Researcher: A lysine on a loop between two helices stands out at this site on our target, a Mn-dependent DtxR family transcriptional regulator from Micrococcales.

The target sequence is: MIEAALSTASPEDMDFFQAMATDDGPSATGDIGRRLGAKTNLVANYRARLLAAGLMETAGYGIVDFAMPGPRRYLRSKHTA

The starting antibody Fv is: VH: QVQLQQPGAELVKPGASVKLSCKASGYTFTYNIFHWVKQRPGRGLEWIGRIIRLIGSAKYNEKFKSKATLTVDKPSSTAYMQLSSLTSEDSAVYYCARQTGDGDSPLDYWGQGTTLTVSS VL: QAVVTQESALTTSPGETVTLTCRSSTGAVTDDNDANWVQEKPDHLFTGLIGGTSNRVPGVPARFSGSLIGDKAALTITGAQTEDEAIYFCALVEYPSSVFGGGTKLTVL

Predicted structure:
């Protein structure tokens, strides 16, 4: 279920989600940018696409979270060093 | 003191693979991104790729996608670049450099470089 | 792939202001290109100076500044010193890659 929902994500979308998954709850977009080494406009472009795709939702001003339960634990479990 | 430690030299045979290391040291690292750069005489600098320490995600210059593989050992803050199917064109000095922060952040610290020699 | 072009060599004198430029073959350089400036001194000693067009690395002397001038990224050394004699590389983000220029050899006489 979670795997199928994420199967439409591009590699860059997955990087965005992995950066989000380091938080135990909602994520500030500025923190996501710092984790990825990405400028604000690039982060905003991915944020807009992922919100439109329904994989992510807003959780406050400048704050986003996963639109469904489970991705955070799944993404943390798939990390290979 | 932030340092990126690289071995000074590597000598390898054509057709082999080599794994170059870049060990970061210091207690001020938060969000390290390791960049790799190739330098050949008269050819300037070529960006190979970068890897995000936190998530292990790499991006590559298209020219190097089939040549280089970037990995990171997060506990030790050591980045690695494996170069495969070595030829004389791979003989160069290879640098690692760090970025810590967002896309506006500079490549502030550089390793001393590893001189790779590919010779029969 | 994009080509990033720099002056091959420039000569200045102590106390003079000199500007190095960085041009992209794909169009005007903007803040989205995250221009980086790096100094190479003898024995392959690389030091970062500027990132994100104008963000000076802590500890880099204030005489070094970065900007956009016209369609190019620029590194300006206000009051050049003899120790500034070096090769200066710029790098531009040309998504999804970064591209280095050929470097400018700065001589301070």

How do they meet?

Modeller: The structures and binding effects here all come from computation, not measurement. HC and LC mark the antibody's heavy and light chains, each numbered sequentially rather than by an antibody scheme. That lysine, target Lys39, forms salt bridges with HC Asp104 and LC Asp34. HC Tyr31, Ile52 and Leu54 cover target Arg35 and Leu36, while HC Ser57 and Lys59 engage target Asp15 and Glu12. Each variant is made from the best design so far, the template, and compared with it.

Researcher: What does HC G101T do?

Modeller: Predicted affinity is higher, and this variant becomes the template. Glycine only grazes target Arg34 and Gly37, whereas threonine rests against both and hydrogen bonds to the Arg34 backbone, which probably anchors the loop. LC Tyr95 also trades its hydrogen bond to target Tyr46 for one to Asp15, and LC Asp31 loses a backbone bond to target Lys39.

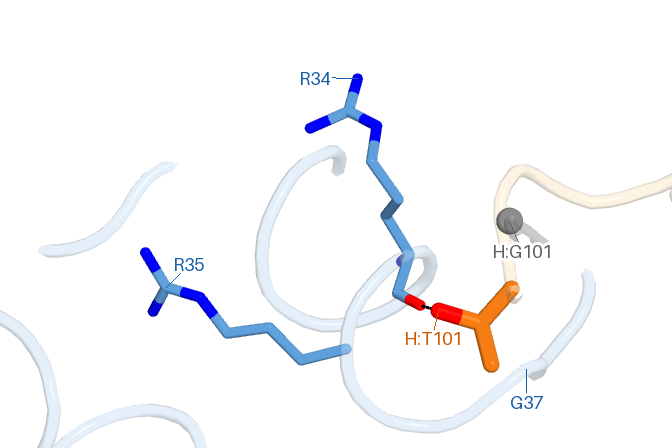
HC G101T beside target Arg34, Arg35 and Gly37, with the old side chain gray, the new one orange and target residues blue. These views use one predicted model apiece and draw its polar contacts as dashes; some don't hold up in repeat predictions, and the text doesn't count them.

Researcher: And HC G103N with LC D31E?

Modeller: The pair is expected to hurt badly. HC Asn103 only brushes target Ala38 and Thr40. LC Glu31 gains a backbone hydrogen bond to target Lys39, but HC Asp104 loses its salt bridge there, and HC Thr101 and LC Tyr95 lose some packing. The loop may need glycine's flexibility, though neither mutation is isolated.

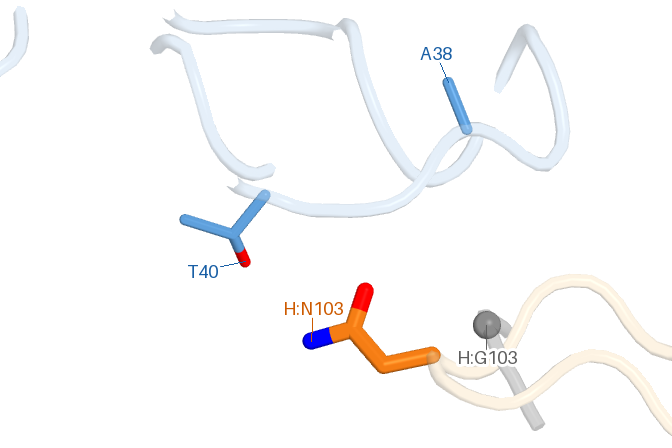
HC G103N with target Ala38 and Thr40.

Researcher: What about HC I33V?

Modeller: Predicted affinity is much lower. Isoleucine makes only glancing contact with target Leu36 and Gly37, yet with valine, one carbon smaller, the complex has no reliable modelled arrangement. Such light contacts don't explain so large a loss.

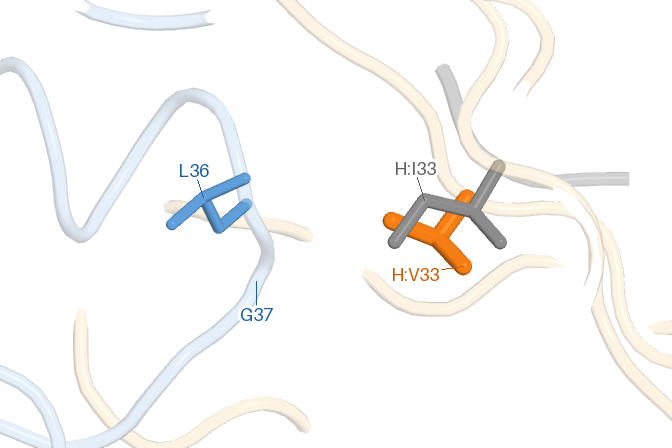
HC I33V with target Leu36 and Gly37.

Researcher: How does HC Y31V fare?

Modeller: It is expected to hurt severely. Tyrosine lies against target Arg34 and Arg35, while valine makes no lasting contact. HC Asn32 gains a hydrogen bond to the target's backbone, but HC Thr101 loses its own. A broad ring suits long arginine side chains, and valine is probably too short to reach them.

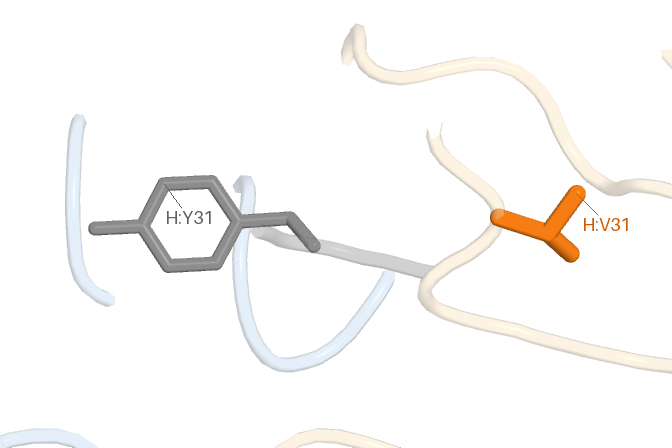
HC Y31V, with the old binder laid onto the new pose and no target residue near enough to draw.

Researcher: What happens with HC S105N?

Modeller: It is expected to help, and joins the template. Neither serine nor asparagine holds a steady contact with the target, so the contacts leave this gain unexplained.

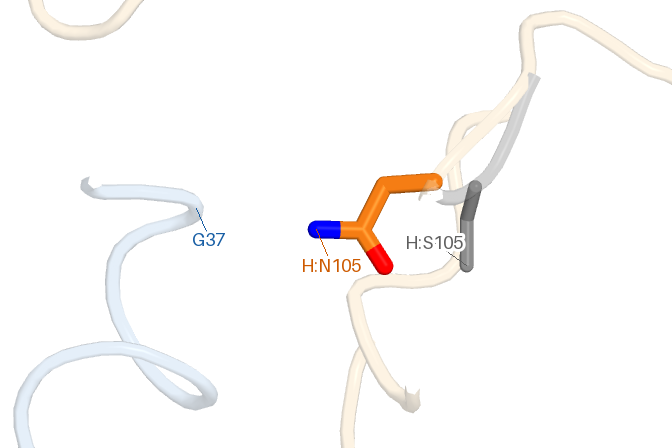
HC S105N with target Gly37.

Researcher: And HC I33E?

Modeller: Predicted affinity falls sharply. Isoleucine's light touch on target Leu36 and Gly37 again gives way to an uncertain placement. Since both a smaller and a charged replacement fare poorly, isoleucine may support the surrounding loops through its particular nonpolar shape.

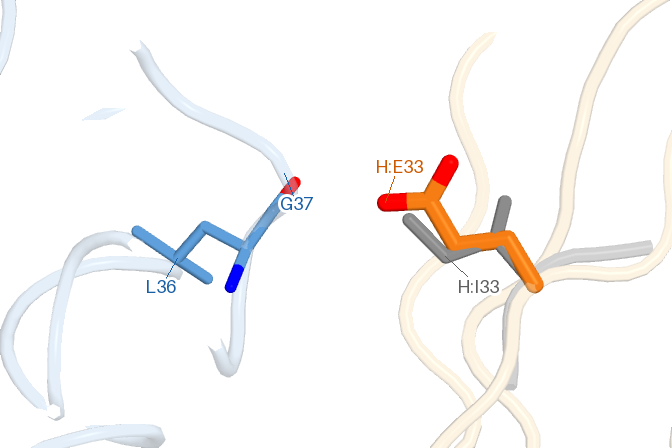
HC I33E laid onto the earlier design's pose, with target Leu36 and Gly37.

Researcher: What does LC Y95I do?

Modeller: Predicted affinity is far lower. Tyrosine nestles among target Glu12, Asp15, Leu36, Ala38 and Leu42 and hydrogen bonds to Asp15, tying separate stretches of the site together. Isoleucine keeps none of this, presumably lacking the reach and the hydroxyl. Other contacts go too, including HC Asp104's salt bridge to target Lys39.

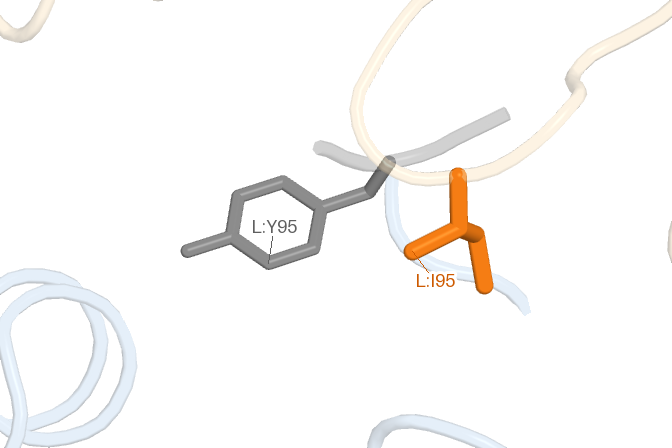
LC Y95I, with the old binder laid onto the new pose and no target residue within drawing range.

Researcher: How about LC D31R?

Modeller: Predicted affinity is about the same, so the template stays. Both residues merely skim target Lys39, which may be why reversing the charge matters little. HC Asp104's salt bridge and HC Ile55's backbone hydrogen bond to target His79 disappear without evident cost.

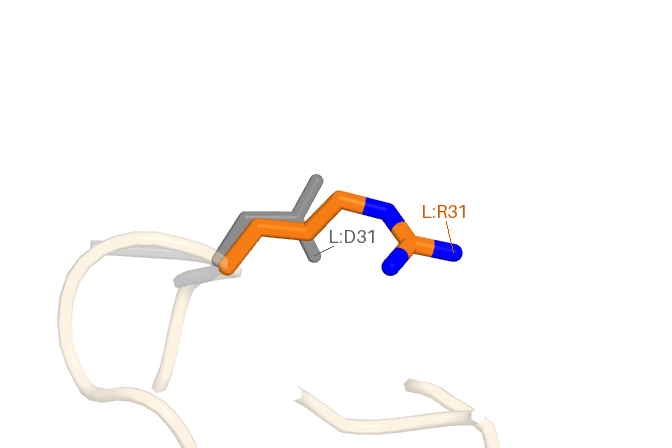
LC D31R, with no target residue close enough to show.

Researcher: And LC Y95W?

Modeller: This is expected to hurt. Tryptophan still lies against much of the same patch and hydrogen bonds to the backbone of target Leu36, but it gives up Asp15. Both salt bridges to target Lys39 also go. The larger ring seems a poor substitute for a well-placed hydroxyl.

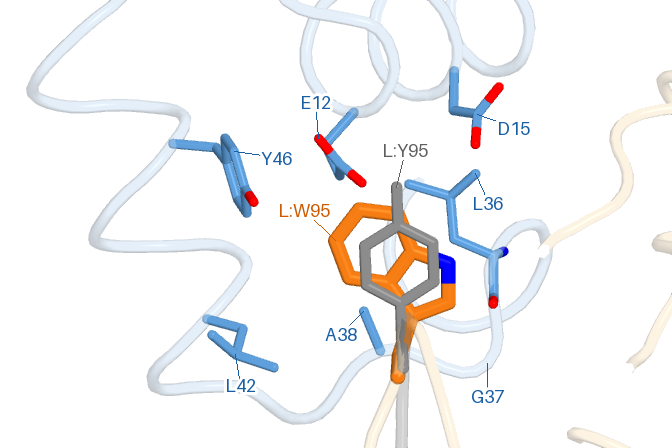
LC Y95W among target Glu12, Asp15, Leu36, Gly37, Ala38, Leu42 and Tyr46.

Researcher: What comes of HC D102F with LC D31G?

Modeller: Predicted affinity is lower. HC Asp102 lightly touches target Arg34, while phenylalanine finds no stable partner. LC Gly31 grazes target Lys39 as aspartate does. Removing negative charge near the arginine could matter, but the two effects can't be separated.

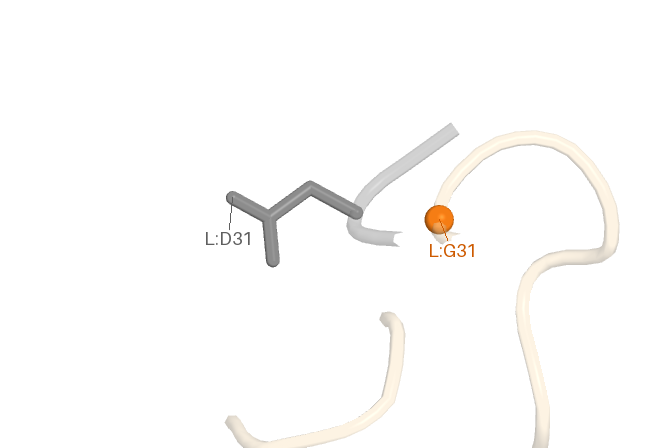
LC D31G, with no target residue near enough to draw.

Researcher: And HC T100N with LC P96K?

Modeller: Together they raise predicted affinity, and both enter the template. HC position 100 has no steady target contact before or after. LC Lys96 sits against target Glu12 as proline does, and positive charge may suit that acidic helix, although no salt bridge appears there and neither mutation can take sole credit. The gain comes despite HC Asp104 losing its bridge to target Lys39, and HC Ile55 its bond to target His79.

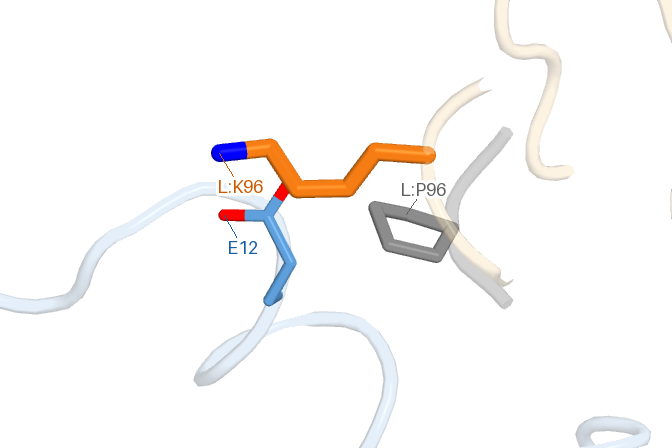
LC P96K with target Glu12.

Researcher: What about HC I52F with LC Y95F?

Modeller: They are expected to hurt greatly. In the template, HC Ile52 and LC Tyr95 both lean on target Leu36, but the variant cannot be placed with confidence. Crowding at that leucine, loss of the hydroxyl that bonds to target Asp15, or both could be responsible.

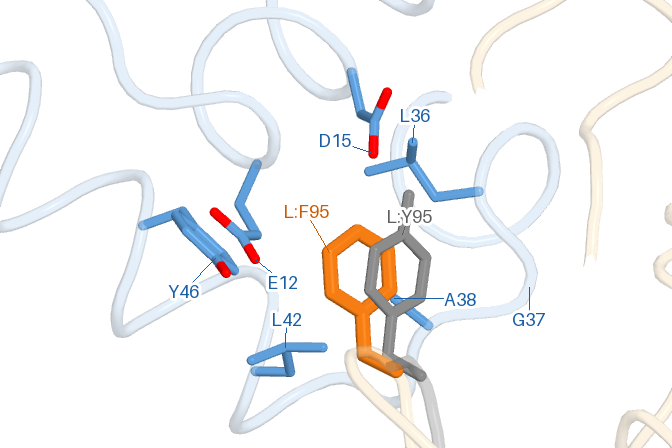
LC Y95F among target Glu12, Asp15, Leu36, Gly37, Ala38, Leu42 and Tyr46.

Researcher: How does HC P106K fare?

Modeller: Predicted affinity hardly moves, and the template is kept. Neither residue engages the target steadily. HC Asn105 gains a hydrogen bond to the backbone of target Gly37 while LC Asp34 stops resting on target Lys39, perhaps an even trade.

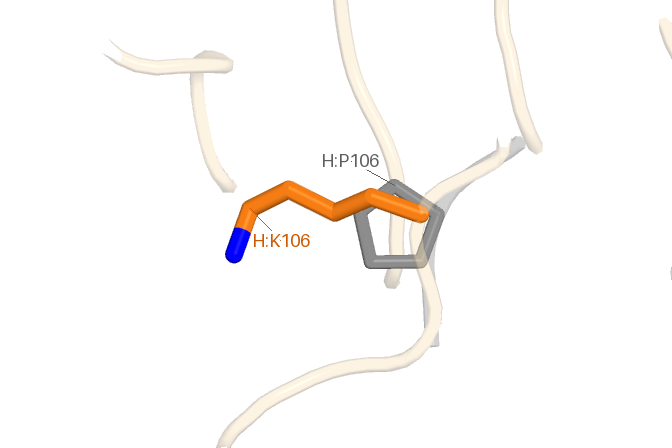
HC P106K, with no target residue within drawing range.

Researcher: And LC D34N?

Modeller: It is expected to be neutral and isn't carried forward. Asparagine gives up aspartate's contact with target Lys39, but HC Asp104 regains its salt bridge to that lysine, which may compensate.

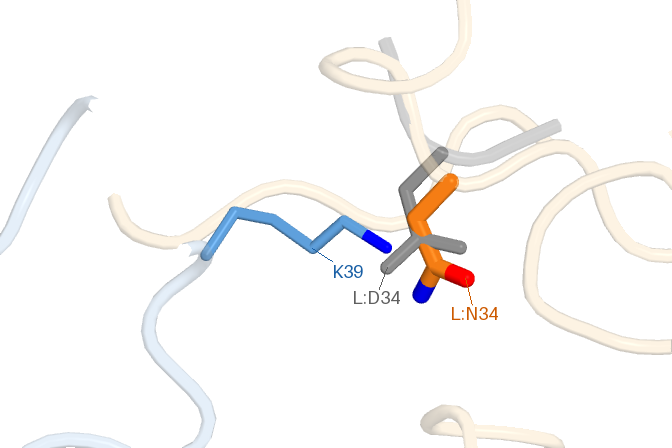
LC D34N with target Lys39.

Researcher: What do HC L54V and LC Y95A do together?

Modeller: They lower predicted affinity. Valine keeps leucine's contact with target Arg35 but loses Thr22. Alanine replaces tyrosine's broad contact with a faint touch on target Gly37 and Leu42. A new hydrogen bond from HC Tyr31 to target Asp31 apparently cannot make up for this, though each mutation's share is unknown.

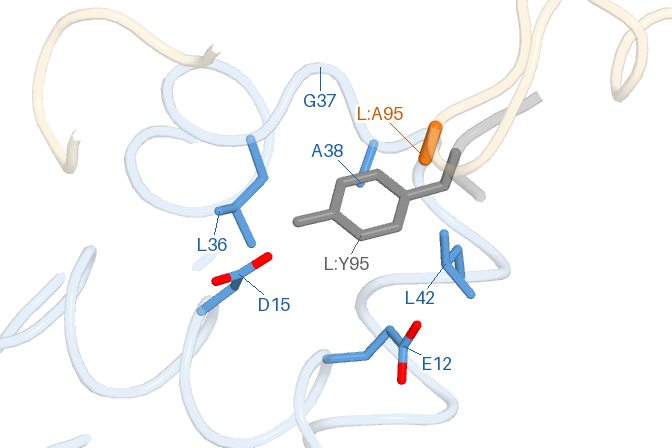
LC Y95A with target Glu12, Asp15, Leu36, Gly37, Ala38 and Leu42.

Researcher: How about LC D34N combined with LC S97P?

Modeller: No real change in affinity is predicted, so neither is kept. LC Asn34 only brushes target Lys39, and LC position 97 has no lasting contact either way. LC Asp32 settles against target Asn41, while LC Lys96 leaves target Glu12.

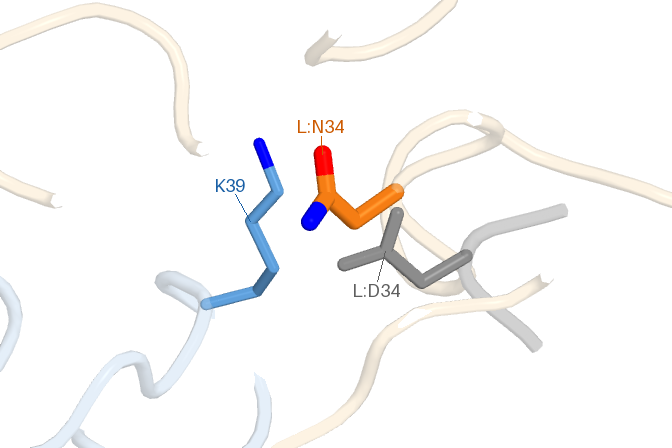
LC D34N beside target Lys39.

Researcher: And HC G56D with HC D104E?

Modeller: Predicted affinity stays level, and the template stands. HC position 56 makes no steady contact as either residue. The longer HC Glu104 forms a salt bridge to target Lys39 that the template's aspartate lacks, without a net gain.

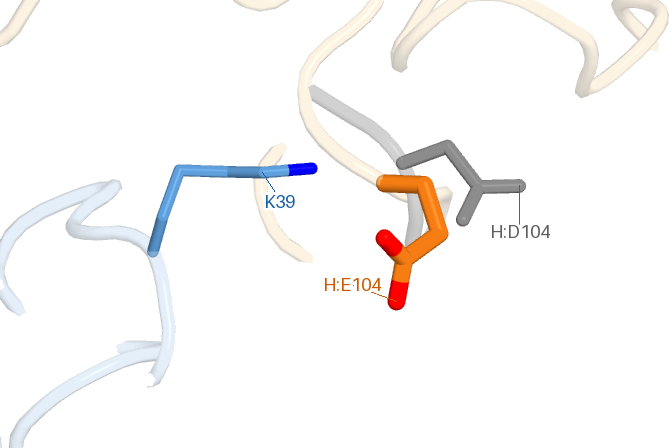
HC D104E with target Lys39.

Researcher: What does HC D104E do alone?

Modeller: It is expected neither to help nor to hurt, and isn't adopted. Aspartate has no steady contact, and glutamate here only just reaches target Lys39. The similar outcome with and without the bridge suggests that it contributes little.

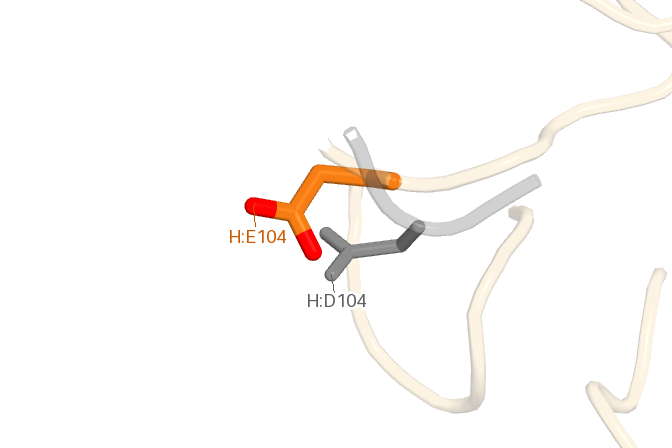
HC D104E, with no target residue close enough to show.

Researcher: Which design is best overall?

Modeller: The one carrying HC T100N, G101T and S105N with LC P96K. Its predicted affinity is much higher than the starting design's, and its interface is modelled with moderate confidence.

Its sequence is: VH: QVQLQQPGAELVKPGASVKLSCKASGYTFTYNIFHWVKQRPGRGLEWIGRIIRLIGSAKYNEKFKSKATLTVDKPSSTAYMQLSSLTSEDSAVYYCARQNTDGDNPLDYWGQGTTLTVSS VL: QAVVTQESALTTSPGETVTLTCRSSTGAVTDDNDANWVQEKPDHLFTGLIGGTSNRVPGVPARFSGSLIGDKAALTITGAQTEDEAIYFCALVEYKSSVFGGGTKLTVL

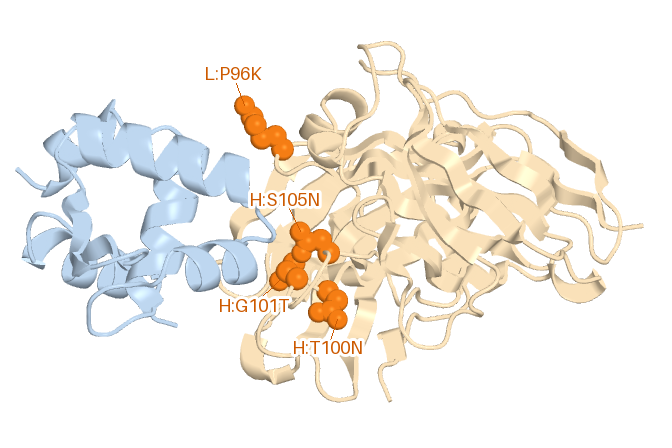
The whole final complex, with the target pale blue, the binder pale orange and side chains that differ from the start as orange spheres.

Researcher: So what does this target want from a binder?

Modeller: The predictions favor tyrosine at LC 95, reaching from target Leu36 and Leu42 to Asp15, and tyrosine at HC 31 against target Arg34 and Arg35. They favor threonine at HC 101 to bond with the target's backbone, and isoleucine at HC 33, possibly as support. The aliphatic HC Ile52, Leu54 and Ile55 supply further packing.

Around that core, the best model places HC Lys59 and LC Lys96 by target Glu12, HC Ser57 by target Asp15, and HC Asp102 by target Arg34. Asparagine is favored at HC 105 for reasons the contacts don't reveal.

The predictions argue against shrinking HC Tyr31, shortening or charging HC Ile33, or replacing LC Tyr95, even with a larger ring. Adjusting the acidic partners of target Lys39, prominent as that lysine looks, brings no predicted gain in these variants.